# Designing a minibinder against ATPase P from Desulfarculaceae

This site on ATPase P posed a mixed chemical problem. Small hydrophobic side chains lay beside strand backbone and an arginine-rich chain end, so a binder had to cover nonpolar surface while accommodating polar and charged groups. All structures and binding outcomes here were modelled, not measured.

Target sequence: MPLVVEVPGWRRLELGHLVLDLNGTLALDGALISGVDALVRSLGERLACHLVTADTFGTAKDLFGPSVRVARITSGREGEQKRDIVEALGAQGVVALGNGANDALMLAAAALGIAVLGPEGAAPAALTAADVVCAGPLEALGLLTNPDRLRATLRR

Starting binder: SKIRELFQRLILEAAKLILFGPGAPRRYIALRIDRVYEEDGYVVVELVAQSPDGKRHPFEARSPKSAAN

Modelled complex:
Amino acid sequence: MPLVVEVPGWRRLELGHLVLDLNGTLALDGALISGVDALVRSLGERLACHLVTADTFGTAKDLFGPSVRVARITSGREGEQKRDIVEALGAQGVVALGNGANDALMLAAAALGIAVLGPEGAAPAALTAADVVCAGPLEALGLLTNPDRLRATLRR
Amino acid sequence: SKIRELFQRLILEAAKLILFGPGAPRRYIALRIDRVYEEDGYVVVELVAQSPDGKRHPFEARSPKSAAN
Repeated sequence: MPLVVEVPGWRRLELGHLVLDLNGTLALDGALISGVDALVRSLGERLACHLVTADTFGTAKDLFGPSVRVARITSGREGEQKRDIVEALGAQGVVALGNGANDALMLAAAALGIAVLGPEGAAPAALTAADVVCAGPLEALGLLTNPDRLRATLRR
Repeated sequence: SKIRELFQRLILEAAKLILFGPGAPRRYIALRIDRVYEEDGYVVVELVAQSPDGKRHPFEARSPKSAAN
């Protein structure tokens, strides 16, 4: 069942998919930030969750278990590949989280783009492409677990 | 463009100051860019920060266009 949020003066969101960048967004120095796994697992009960990553070491599937799909990307044109994943899922049903320059295209394409300006920073292009900026992944995921916060932030 | 890049830098600097700067109030949970525009030789970014109690706090950042050079 999709996450439905009516945002006055902006949009009606009908979100079925959560697309997640890993490094710099959900992780610090390669380790998941504490509490992220519990929130992503909880959201997986309502949203189909996808981790977009190069997954150089083949370990991404172990971070969240079987409830999160891994969408592997290759080097070169990573931003376009991430956007293409969002489009293939149906962009109007996607919320995307990212922090890097190679996330800007997917953040702009998704129905809801959330830039994470966390301990590894964020690219200026990600901040401008996103609809909302959060100070960390717990705050970003928290907008989805507490949709009244999302409505209050984005209403016009 | 040079102006687009200046907006991007200004947005990043404003977001850092609002979310992490000295004297930042409690904890903003989210920040939205409300408007971007040019005025009288400046680029201007208006932002809205959301606190956990549901209150919204407006901010404005400006940079002279000459900073794009």

The 69-residue binder met the target mainly through its first helix and first strand. Mutated residues are always the binder's, and residues numbered above 69 are the target's. Each step was compared with the reference, the best design up to that point.

## Step 1: Gln8 to Leu, Ile33 to Trp, Arg56 to Trp

Helical Gln8 lay against Pro124 and Thr128, first-strand Ile33 grazed Leu127, and third-strand Arg56 hydrogen-bonded to the Arg155 backbone. The mutations were predicted to impair binding severely and were dropped. No reliable complex emerged, so crowding by the tryptophans was only a guess.

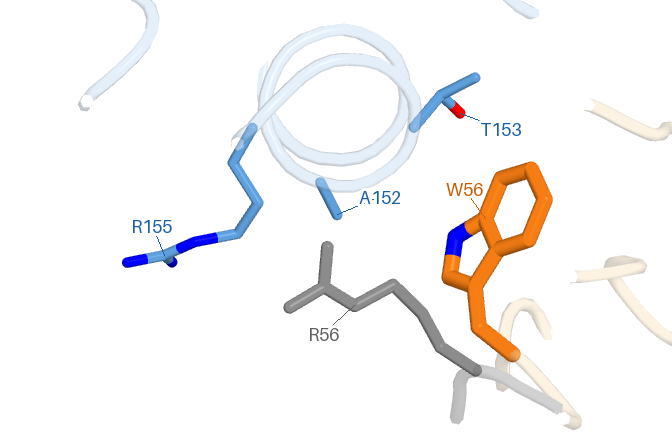
Arg56 to Trp near Ala152, Thr153 and Arg155, with the old side chain gray, the new one orange and target residues blue. Each close-up shows one of several predicted models, with close polar atoms joined by dashes; the text goes by what most predictions agree on, which may be fewer bonds.

## Step 2: Phe20 to Tyr, Ala30 to Gly

Phe20 in the helix rested on Leu117 and Ala135, and Ala30 in the first strand on Leu143 and Thr153. Predicted binding was essentially unchanged, and the reference stayed. Tyr20 added hydrogen bonds to the Leu117 and Ala135 backbone, but glycine gave up the methyl group's packing and Gln50 lost its bond to Thr153. The effects may have cancelled.

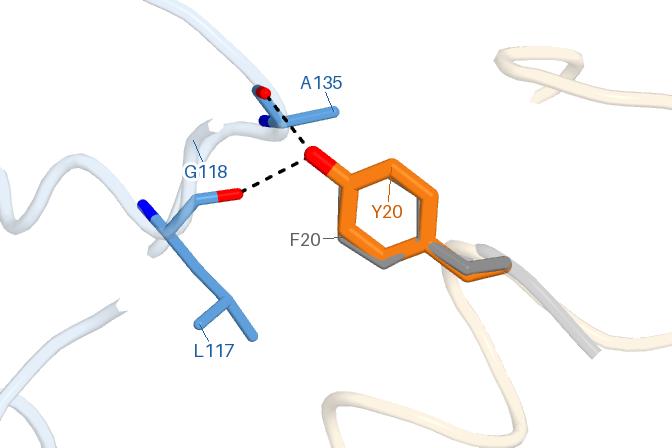
Phe20 to Tyr beside Leu117, Gly118 and Ala135.

## Step 3: Gln8 to Glu, Ile33 to His, Arg56 to Tyr

Gln8 touched Pro124 and Thr128, Ile33 skimmed Leu127, and Arg56 bonded to Arg155. This set was predicted to impair binding and was discarded. Glu8 kept the packing, His33 bonded to the Leu127 and Thr128 backbone, and Tyr56 made no lasting contact. Placing a charge against proline may have cost more than the new bonds returned.

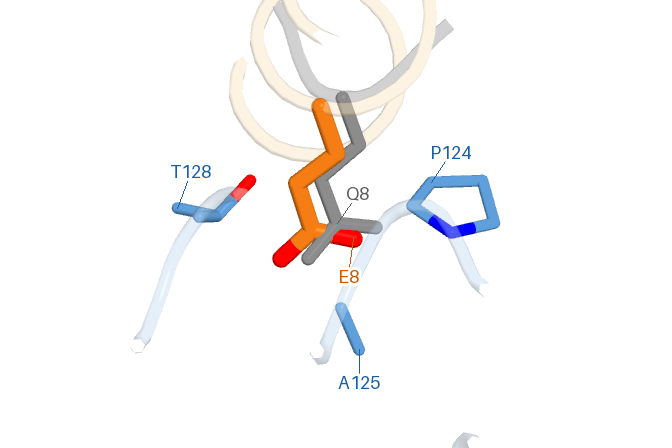
Gln8 to Glu beside Pro124, Ala125 and Thr128.

## Step 4: Gln8 to His, Leu19 to Pro, Ile29 to Leu

In the helix, Gln8 met Pro124 and Thr128, and Leu19 met Ala135. First-strand Ile29 leaned on Arg149. The changes were predicted to impair binding greatly and were not kept. The model found no trustworthy pose. Proline, lacking an amide hydrogen, may have disrupted the helix.

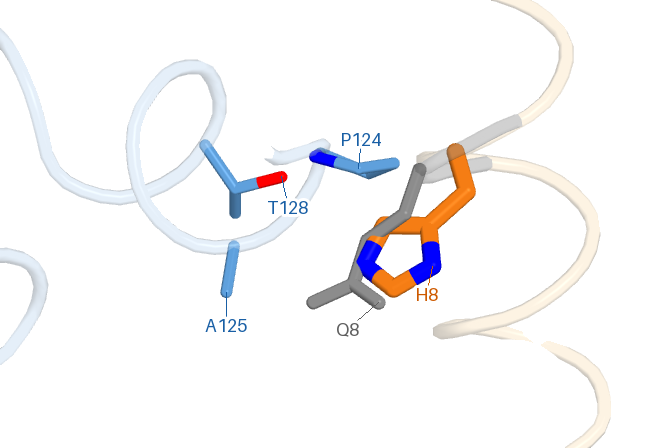
Gln8 to His near Pro124, Ala125 and Thr128.

## Step 5: Ile11 to Val, Phe20 to Tyr

Ile11 in the helix contacted Leu127 and Thr128, while Phe20 covered Leu117 and Ala135. The pair was predicted to improve binding and became the reference. Val11 kept its partners, and Tyr20 again added backbone hydrogen bonds. Gln8 also reached Ala125, and Ile33 settled on Thr128. The hydroxyl plausibly anchored the helix while valine let it sit closer, though neither mutation was tested alone.

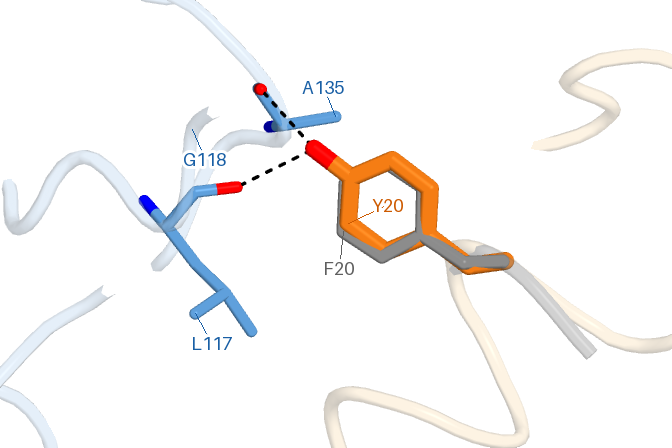
Phe20 to Tyr with Leu117, Gly118 and Ala135.

## Step 6: Gln8 to Ile, Tyr20 to Met, Ile29 to Phe

Gln8 spanned Pro124, Ala125 and Thr128, Tyr20 bonded to Leu117 and Ala135, and Ile29 touched Arg149. The mutations were predicted to impair binding sharply and were rejected. Phe29 gained a backbone bond to Ala135 and packing with Glu139 and Leu143. However, Ile8 lost Ala125, Met20 only touched Leu117, and Ala30 and Gln50 lost contacts with Thr153. Losing the tyrosine's bonds probably contributed.

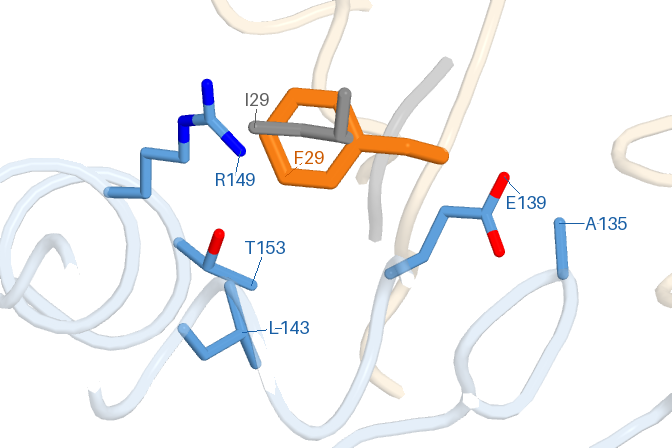
Ile29 to Phe among Ala135, Glu139, Leu143, Arg149 and Thr153.

## Step 7: Arg26 to Thr, Ala67 to Asp

Both positions lay in loops. Arg26 touched Ala135 and formed a salt bridge with Glu139, whereas Ala67 had no stable partner. Predicted binding held about level, leaving the reference in place. Neither new residue engaged the target, suggesting that this salt bridge was dispensable.

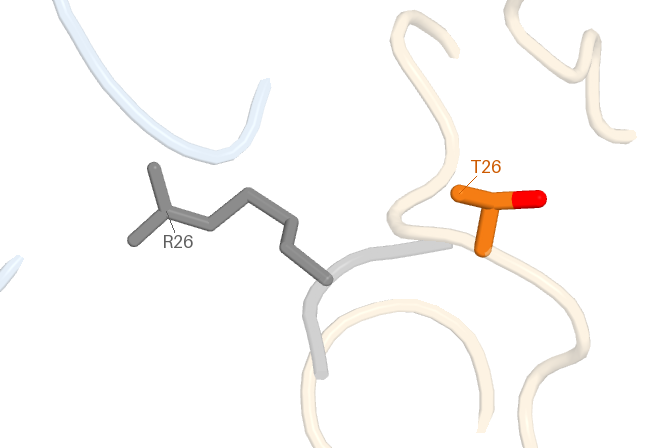
Arg26 to Thr, with the old binder laid onto the new pose and no target residue near enough to draw.

## Step 8: Ala15 to Leu, Ile29 to Phe, Arg32 to Tyr

Helical Ala15 brushed Leu117 and Leu127, and Ile29 lay on Arg149. First-strand Arg32 bonded to the Thr153 backbone and rested against Leu154 and Arg156. These larger hydrophobic groups were predicted to impair binding heavily and were dropped. With no dependable pose, the cause remained open, though leucine may not have fitted beneath the helix.

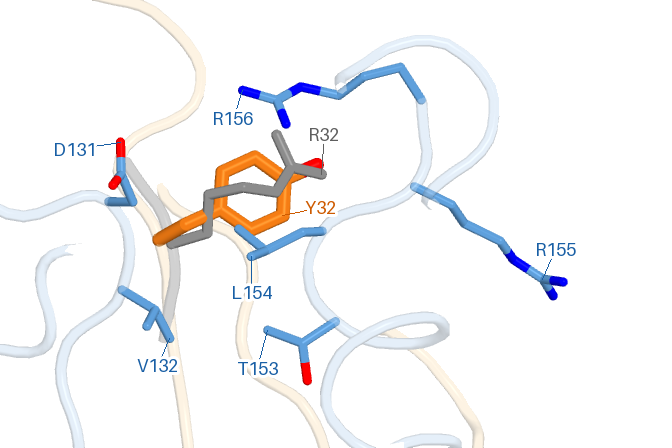
Arg32 to Tyr near Asp131, Val132 and Thr153 through Arg156.

## Step 9: Arg32 to Tyr, Ile33 to Leu

Arg32 held the Thr153 backbone, and neighbouring Ile33 touched Thr128. The pair was predicted to impair binding and was set aside. Tyr32 lay against Thr153 and Leu154 without hydrogen bonding, Leu33 lost steady contact, and Gln50's bond to Thr153 disappeared. Removing a positive charge near Arg156 apparently did not offset these losses.

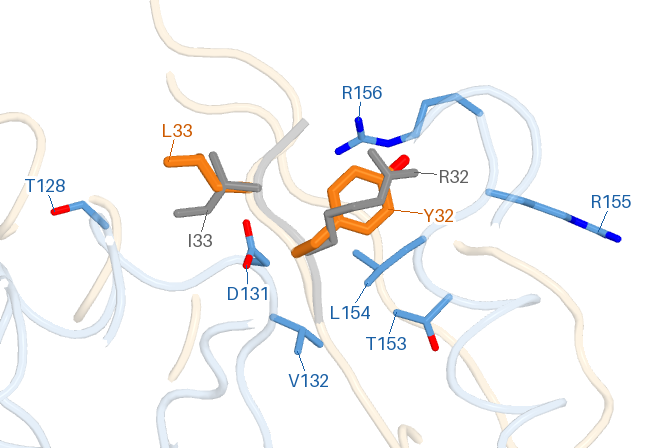
Arg32 to Tyr and Ile33 to Leu near Thr128, Asp131, Val132 and Thr153 through Arg156.

## Step 10: Leu31 to Met, Gln50 to Met

Leu31 paired its strand backbone with Val133. Second-strand Gln50 touched Ala152 and bonded to the Thr153 backbone. Predicted binding scarcely moved, so the reference stood. Met31 preserved the pairing and added side-chain contact with Val133, while Met50 shifted to Arg149. New backbone bonds, Ile29 to Ala135 and Arg32 to Arg155, may have balanced the lost glutamine bond.

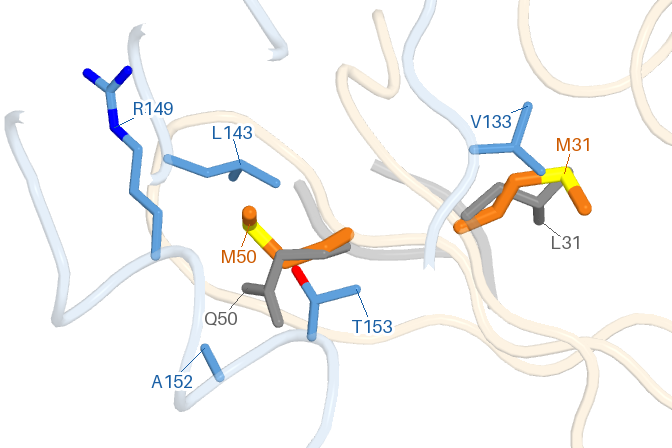
Gln50 to Met and Leu31 to Met with Val133, Leu143, Arg149, Ala152 and Thr153.

## Step 11: Leu19 to Phe, Pro52 to Ala, Arg56 to Val

Leu19 touched only Ala135, loop residue Pro52 had no steady partner, and Arg56 bonded to the backbone of the like-charged Arg155. The combination was predicted to improve binding and became the reference. Phe19 spread across Leu117, Val133, Cys134 and Ala135, while Ala52 stayed clear and Val56 grazed Ala152.

Elsewhere, Leu12 reached Leu117, Arg27 formed a salt bridge with Glu139, and Ile29 left Arg149 and paired with the Ala135 backbone. Tyr20 lost its packing but kept its hydrogen bonds. Broader nonpolar coverage was a likely reason for the gain, although no mutation was isolated.

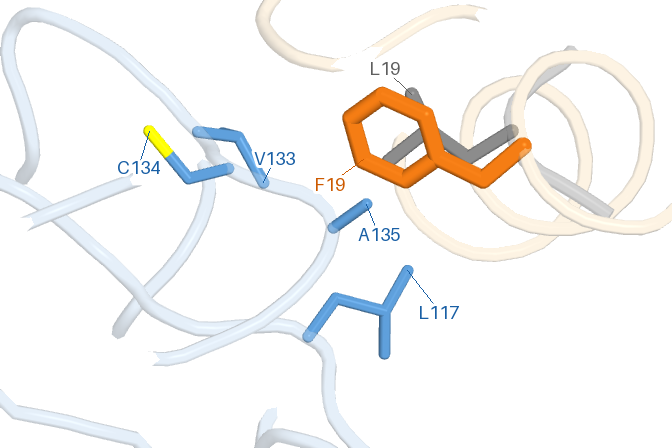
Leu19 to Phe beside Leu117, Val133, Cys134 and Ala135.

## Step 12: Gly23 to Pro, Gln50 to Ala, Glu60 to Arg

Loop residue Gly23 and third-strand Glu60 made no lasting contacts. Gln50 now bonded to Thr153 and the Arg149 backbone. Binding was predicted to stay much the same, and the reference was retained. Pro23 and Arg60 remained unengaged, and Ala50 simply touched Thr153. A new bond from the Ala52 backbone to Arg149 perhaps compensated.

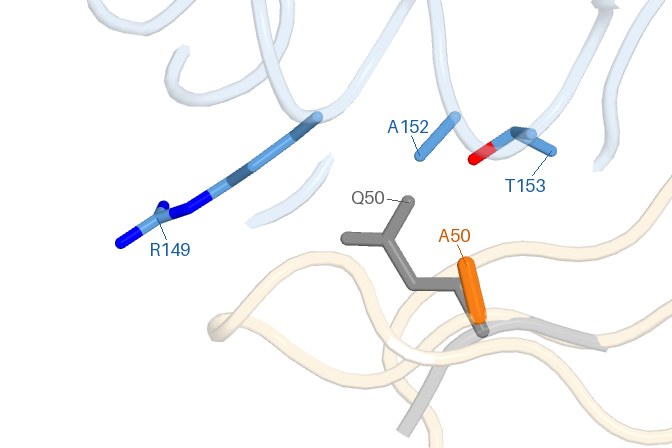
Gln50 to Ala near Arg149, Ala152 and Thr153.

## Step 13: Ala15 to Pro, Lys16 to Arg, Arg32 to Lys

Ala15 and Lys16 in the helix both skimmed Leu117, and Arg32 bonded to the Thr153 and Arg155 backbone. The set was predicted to impair binding drastically and was discarded. No credible pose resulted. A mid-helix proline was the obvious suspect, though lysine also lacks arginine's branched hydrogen-bonding group.

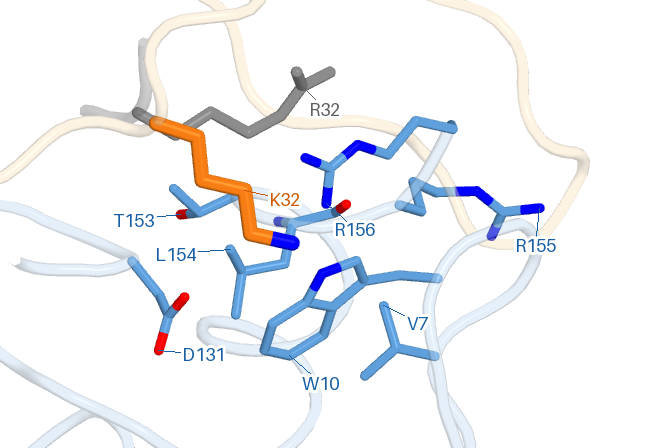
Arg32 to Lys near Asp131 and Thr153 through Arg156, with the variant laid onto the earlier design's pose.

## Step 14: Arg9 to Met, Leu31 to Pro

Helical Arg9 lightly touched Pro124, and Leu31 both paired with and rested on Val133. The mutations were predicted to impair binding severely and were not kept. The complex could not be placed reliably. Proline cannot donate a backbone hydrogen bond and probably broke the strand pairing.

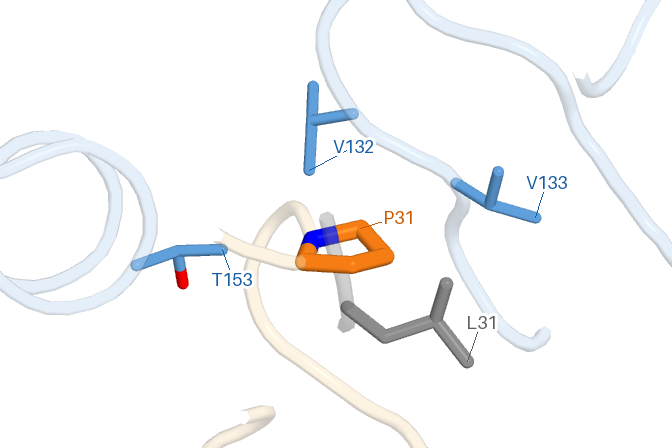
Leu31 to Pro near Val132, Val133 and Thr153, with the variant laid onto the earlier design's pose.

## Step 15: Leu12 to Ile, Leu31 to Met, Val56 to Ala

Leu12 in the helix contacted Leu117, Pro124 and Leu127, Leu31 paired with Val133, and Val56 brushed Ala152. These changes were predicted to impair binding and were rejected. Met31 and Ala56 kept the old contacts, but Ile12 no longer reached Leu117, making its different branching the likeliest cause.

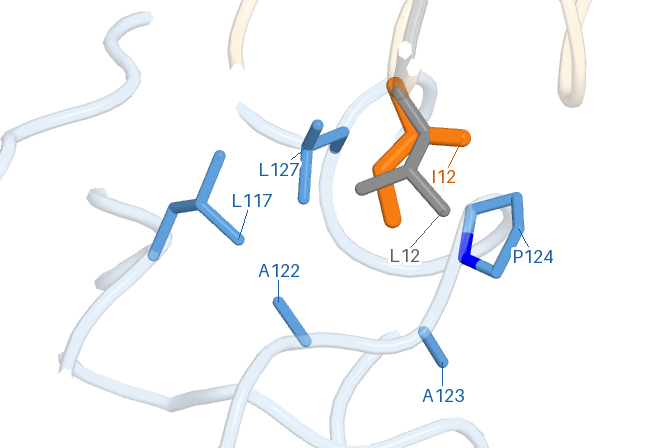
Leu12 to Ile among Leu117, Ala122, Ala123, Pro124 and Leu127.

## Step 16: Pro22 to Gly, Gln50 to Ser, Val56 to Arg

Loop residue Pro22 had no stable partner, Gln50 bonded to Arg149 and Thr153, and Val56 grazed Ala152. Predicted binding was about equal, so the reference remained. Gly22 stayed clear, Ser50 kept the Thr153 bond, and Arg56 bonded to the Ala152 and Arg155 backbone. Its return without an evident penalty suggested that removing it had not driven the gain in step 11.

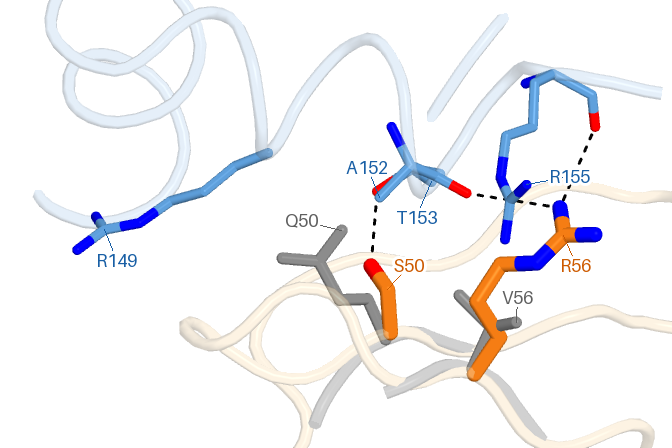
Gln50 to Ser and Val56 to Arg with Arg149, Ala152, Thr153 and Arg155.

## The final design

The best design came from step 11 and carried Ile11 to Val, Leu19 to Phe, Phe20 to Tyr, Pro52 to Ala and Arg56 to Val. It was predicted to bind better than the start, with a confidently modelled interface.

Final binder: SKIRELFQRLVLEAAKLIFYGPGAPRRYIALRIDRVYEEDGYVVVELVAQSADGKVHPFEARSPKSAAN

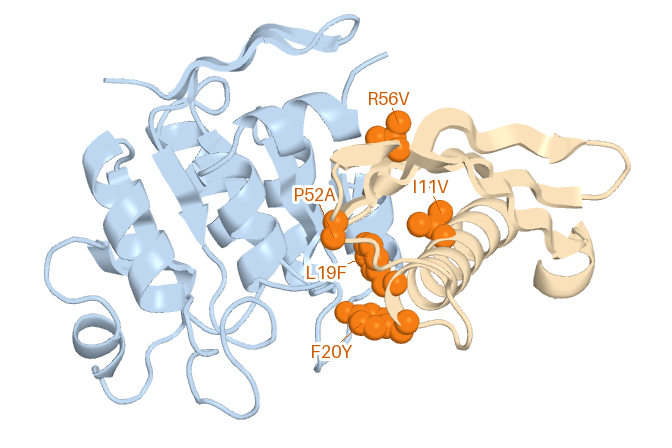
The final complex, with the target pale blue, the binder pale orange and side chains that differ from the start as orange spheres.

## What this target wants

The predictions favored a helix that covered the nonpolar surface closely, with Gln8, Val11 and Leu12 over the target's Pro124 to Thr128 stretch, Phe19 across Leu117 and Val133 to Ala135, and Tyr20 bonding to nearby backbone. They also favored a strand paired with Ala135 and Val133 through binder positions 29 and 31, Ile33 against Thr128, and Arg32 bonding to backbone at the target's chain end despite the neighbouring positive charge.

Positions 26, 50 and 56 appeared more forgiving. The predictions disfavored prolines in the contacting helix or strand, along with variants that enlarged Ala15 or replaced Gln8, Leu12, Arg32 or Ile33. Because every step combined mutations, these preferences remained inferences about individual positions.